Antibody Fv variants against a DUF1488 family protein

The starting design was an antibody Fv, with a heavy chain (HC) and a light chain (LC), modelled against a DUF1488 family protein. All structures and binding effects here are computed estimates that experiments have yet to confirm.

Target sequence: MNIYRHTFTAVCPNDAEVIVYSLEIRSPQMILVEHIKTATALIKEGYQEQIADELAERFGGDQVIKAVHQGVEIETVRLSG

Starting design: VH: EVQLVQSGAEVKKPGESLKISCKGSGYTSSIRRIGWVRQMPGKGLEWMGIINFGSGIARYSPSFQGQVTISADKSITTAYLQWSSLKASDTAMYYCARLTEQIGSGEEHWGQGTLVTVSS VL: DIVMTQTPLSSPVTLGQPASISCRSSQSLSELGVEIFLYWLQQRPGQPPRLLIYEISNRASGVPDRFSGSGAGTDFTLKISRVEAEDVGVYYCMQDLQRPYTFGGGTKVEIK

Numbering is sequential along each chain. The Fv sat on a mostly helical surface. HC CDR2 faced target Q50, D53 and E54, while HC CDR3 made backbone hydrogen bonds with target E57 and R58 and reached H35 and F59. LC CDR1 covered the target helix carrying E34, H35, T38 and L42, and LC CDR3 formed salt bridges with target E54 and R58.

The first candidate, HC E101F, was predicted to outperform the starting design in binding. This CDR3 glutamate had lain against target E57 and R58, with a backbone hydrogen bond to E57, whereas phenylalanine only grazed them. HC T100 gained contact with target E57, but HC R59 lost its salt bridge and HC Q102 its backbone bond. The contacts did not explain the gain, though removing a negative charge beside target E57 may have helped. The variant became the running best.

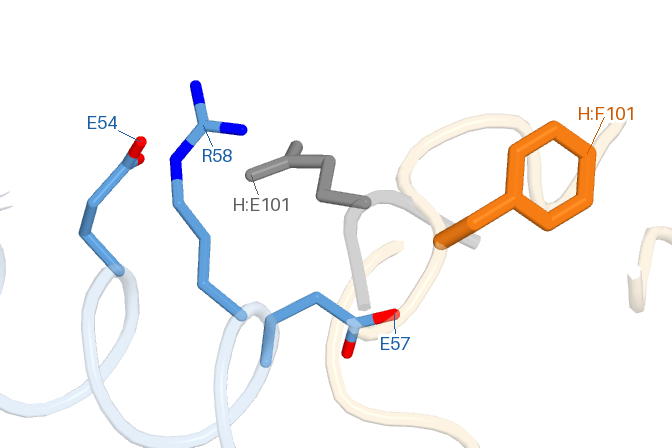
HC E101F with target E54, E57 and R58, showing the old side chain in gray, the new one in orange and target residues in blue. Here and below, any dashes link polar atoms that lie close in one sampled model; the text counts only contacts that most of the models share.

In the LC E31D variant, predicted recognition of the target was poorer than in the running best. The shorter CDR1 side chain still met target T38 and L42, and the backbone bond to T38 held. The losses were remote: HC R32 let go of target L79, and HC T100 of target E57. Nothing local accounted for the result, and glutamate stayed.

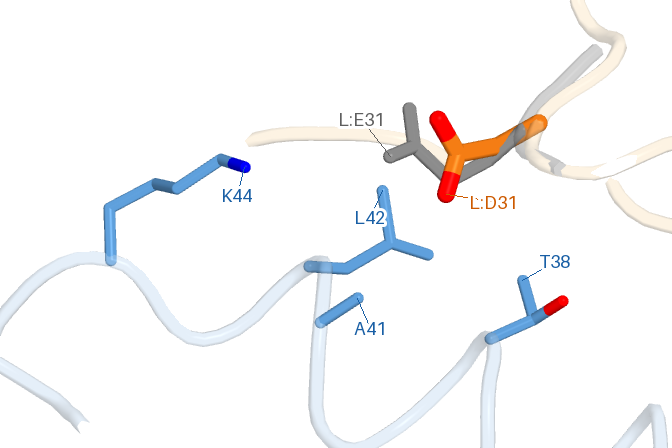
LC E31D with target T38, A41, L42 and K44.

HC G54R was likely a wash. Glycine in CDR2 had only brushed target D53 and R78, while arginine hydrogen-bonded to the backbone of target L79. HC R32 lost its own bond to that backbone, and other contacts came and went, suggesting an exchange with no net benefit. The change was not kept.

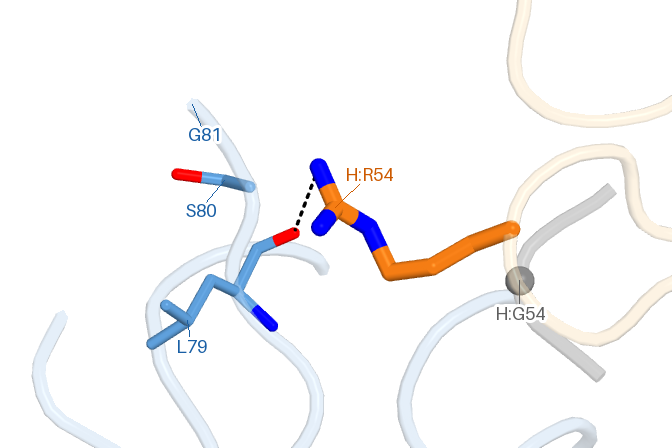
HC G54R with target L79, S80 and G81, the old binder overlaid on the new pose.

The HC R33S variant, built from the running best, was predicted to be the stronger binder. In the running best, this CDR1 arginine had formed a salt bridge with target E54. Serine instead hydrogen-bonded to target E57, where HC F101 now made contact and HC Q102 recovered its backbone bond, although HC R32 and HC T100 lost contacts. A small polar residue may have let CDR3 settle better against the helix. The change was carried forward.

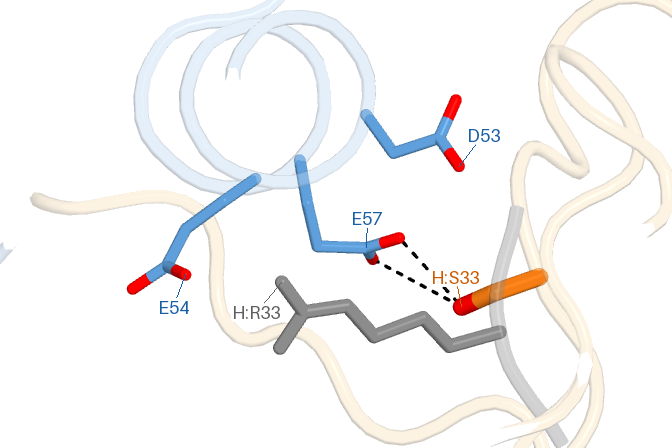
HC R33S with target D53, E54 and E57.

The HC N52Y candidate's computed binding paralleled that of the running best. Asparagine and tyrosine both rested against target D53 from CDR2. The ring apparently fitted but found no new partner, so asparagine was retained.

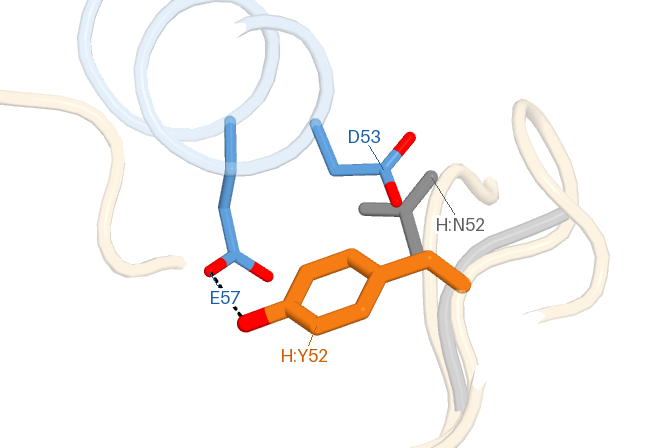
HC N52Y with target D53 and E57.

In the LC I36P variant, modelled recognition was far poorer than in the running best. Isoleucine had made only glancing contact with target H35, and proline had no lasting contact at all. So small a loss hardly explained the drop. Proline restricts the backbone and lacks an amide hydrogen, so it may have distorted CDR1. It was discarded.

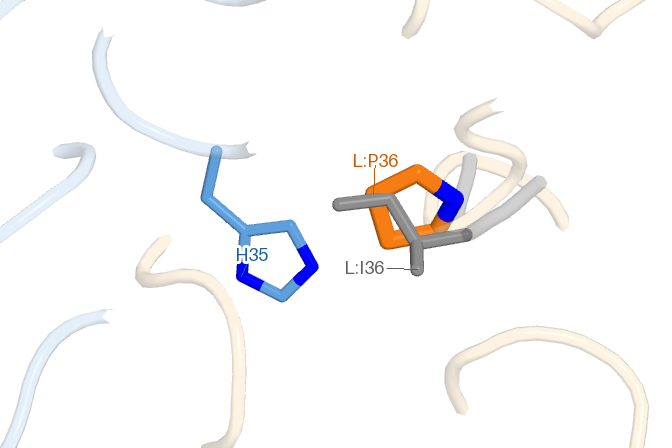
LC I36P with target H35.

LC L97F was likely an improvement. Both side chains met target L42 from CDR3, and with phenylalanine present, LC L32 also reached target K37. The broader ring plausibly covered the hydrophobic leucine more fully. This change joined HC E101F + HC R33S in the running best.

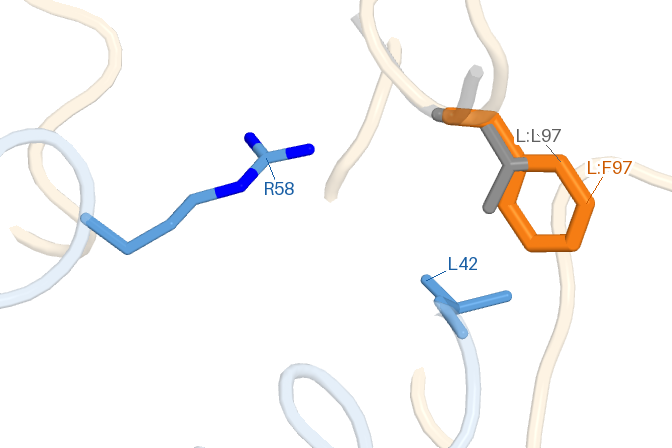
LC L97F with target L42 and R58.

Built on that design, HC S55H was predicted to be the weaker binder. The CDR2 serine had touched target E49 and hydrogen-bonded to target D53 through both side chain and backbone. Histidine traded these for a bond to target R78. LC R99 gained a salt bridge to target E57, but HC R32, I57 and F101 lost contacts. The compact hydroxyl seemed better suited to the aspartate, and serine stayed.

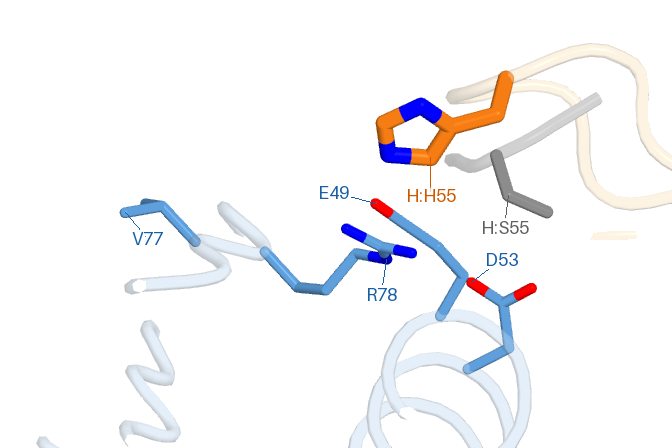
HC S55H with target E49, D53, V77 and R78, the old binder overlaid on the new pose.

The LC F37D variant's predicted binding fell far below that of the running best. The CDR1 phenylalanine had lain against target T38, L42 and R58. With aspartate, the complex could not be modelled reliably, so its contacts were unknown. A short, charged group was probably a poor substitute for a ring on this partly nonpolar patch, even with an arginine nearby. The change was dropped.

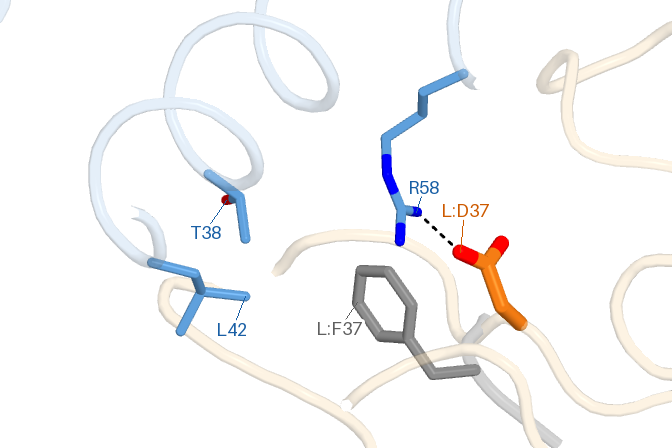
LC F37D with target T38, L42 and R58.

In the HC I103F variant, computed recognition was about equal to that of the running best. Phenylalanine preserved the CDR3 isoleucine's contacts with target H35, R58 and F59, along with its backbone bond to R58. It also reached target A39, and HC F101 gained a backbone bond to target R58. The site appeared to accept a larger hydrophobic group without rewarding it, and isoleucine remained.

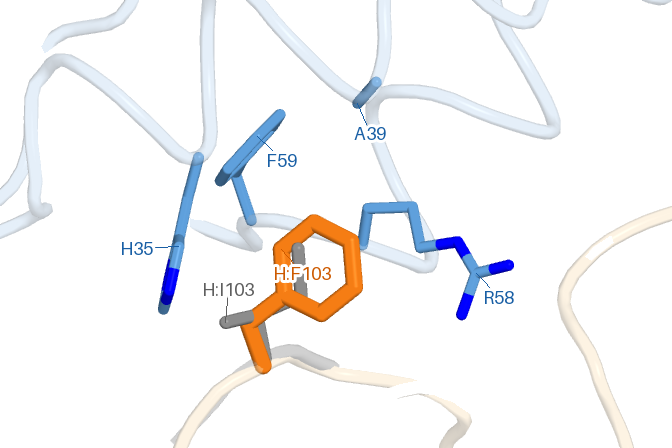
HC I103F with target H35, A39, R58 and F59.

LC V34H was likely a large setback. Valine in CDR1 had nestled against target E34, H35 and T38, but histidine reached only E34. New contacts from HC F101 and LC E31 did not compensate. The larger, more polar ring presumably could not sit as closely against the helix, and it was not kept.

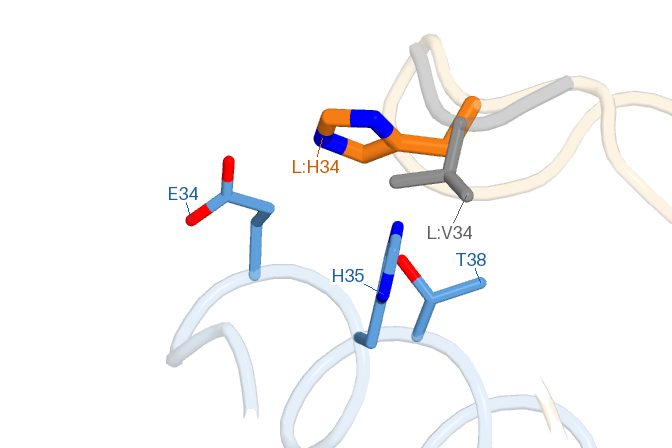
LC V34H with target E34, H35 and T38.

The LC D96N variant, made from the running best, was predicted to bind neither more strongly nor more weakly. Asparagine kept this CDR3 position's backbone hydrogen bond to target R58 but gave up the salt bridge, and HC Q102 lost its backbone bond to target E57. The charge pair therefore seemed dispensable. With nothing gained, aspartate stayed.

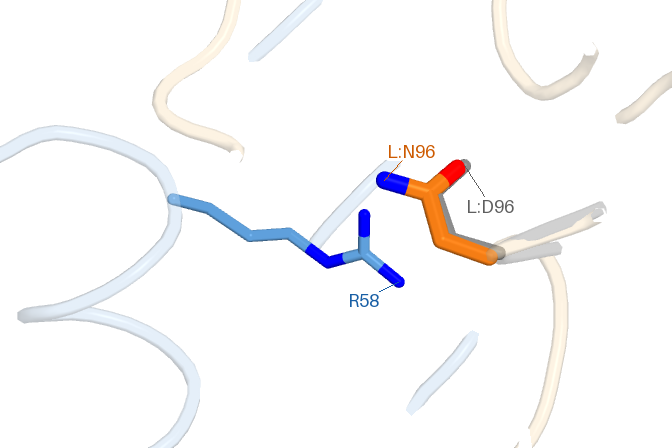
LC D96N with target R58.

The HC S29Q candidate roughly matched the running best in modelled binding. Serine and glutamine alike only skimmed target S80, so this CDR1 position was probably too peripheral for the swap to matter. It was not carried forward.

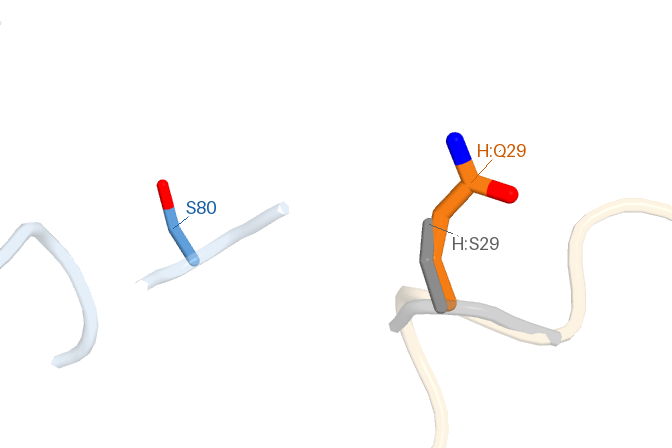
HC S29Q with target S80.

In the LC D96E variant, predicted recognition was poorer than in the running best. The backbone bond to target R58 survived, but the salt bridge was lost despite the conserved charge, as was the HC Q102 backbone bond to target E57. Asparagine had lost the same contacts without penalty, so glutamate's extra length was the more plausible cause. Aspartate was retained.

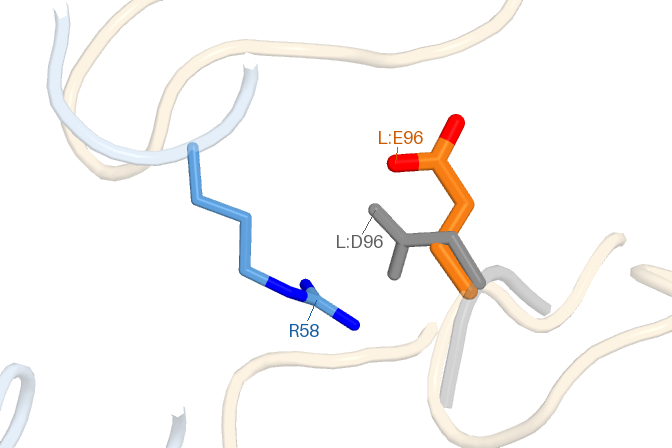
LC D96E with target R58.

HC N52Y, tried again with LC L97F now present, was likely a wash. Tyrosine kept asparagine's contact with target D53 and this time also touched and hydrogen-bonded to target E57. HC R32 lost contact with target E57 and HC I57 with target Q50, which may have offset the gain. The running best was unchanged.

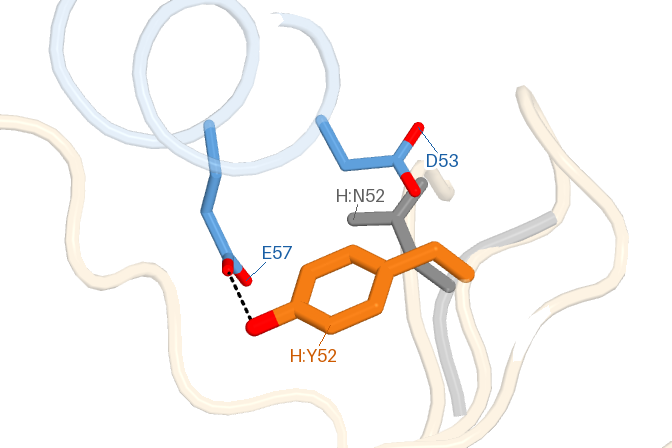
HC N52Y beside target D53 and E57.

The HC I103P variant was built from the running best and was predicted to be much the weaker binder. Proline still touched target H35 and F59 but lost isoleucine's contact and backbone bond with target R58, consistent with its missing amide hydrogen. HC R32 shifted from target A56 and E57 to G60 and S80, and HC S55 lost its backbone bond to target D53. The disturbance seemed to spread beyond CDR3, and the change was dropped.

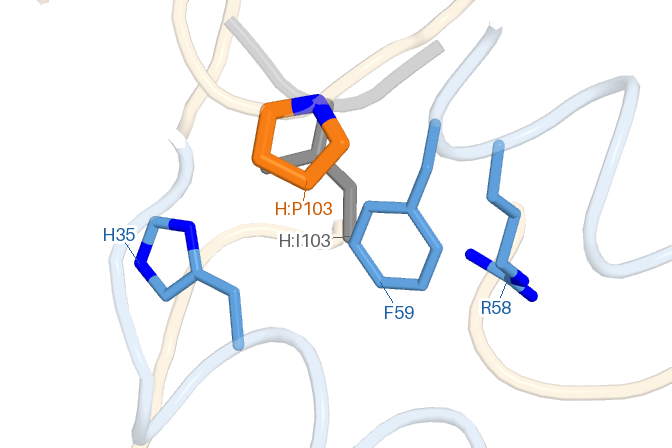
HC I103P with target H35, R58 and F59.

The HC I103N variant greatly underperformed the running best in computed binding. Asparagine touched target L32 and hydrogen-bonded to target H35, leaving R58 and F59. HC R32 and HC S55 again lost bonds, while HC Q102 and LC R99 gained contacts. The backbone bond to target R58 vanished even with an amide hydrogen available, suggesting that a bulky hydrophobic side chain helped hold the backbone in place. Isoleucine stayed.

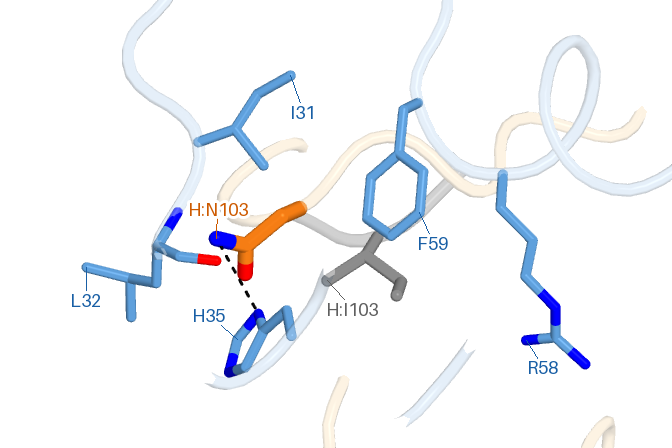
HC I103N with target I31, L32, H35, R58 and F59.

The best design overall was HC R33S + HC E101F + LC L97F. It was predicted to bind far better than the starting design, and its interface was modelled with confidence.

Final design: VH: EVQLVQSGAEVKKPGESLKISCKGSGYTSSIRSIGWVRQMPGKGLEWMGIINFGSGIARYSPSFQGQVTISADKSITTAYLQWSSLKASDTAMYYCARLTFQIGSGEEHWGQGTLVTVSS VL: DIVMTQTPLSSPVTLGQPASISCRSSQSLSELGVEIFLYWLQQRPGQPPRLLIYEISNRASGVPDRFSGSGAGTDFTLKISRVEAEDVGVYYCMQDFQRPYTFGGGTKVEIK

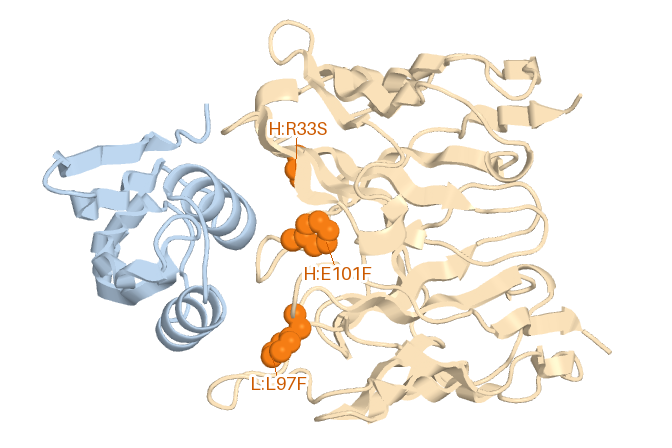
The whole final complex, with the target in pale blue, the binder in pale orange and the side chains of HC R33S + HC E101F + LC L97F as orange spheres.

Against this target, the predictions favored hydrophobic cover over H35, T38, L42, R58 and F59. That meant isoleucine or phenylalanine at HC 103 with its backbone bonded to target R58, a compact valine at LC 34, and phenylalanines at LC 37 and LC 97. Along the acidic stretch around target D53 and E57, they favored small hydrogen-bonding serines at HC 33 and HC 55, and phenylalanine over glutamate at HC 101. Fit seemed to matter more than salt bridges, since LC 96 accepted aspartate or asparagine and HC 33 did better without its arginine. The larger residues tried at HC 29, 52 and 54 offered no advantage.

The predictions most strongly disfavored proline at HC 103 or LC 36, and polar or charged replacements at HC 103, LC 34 and LC 37. They also went against histidine at HC 55, and against shortening the glutamate at LC 31 or lengthening the aspartate at LC 96, even though both of those swaps preserved the charge.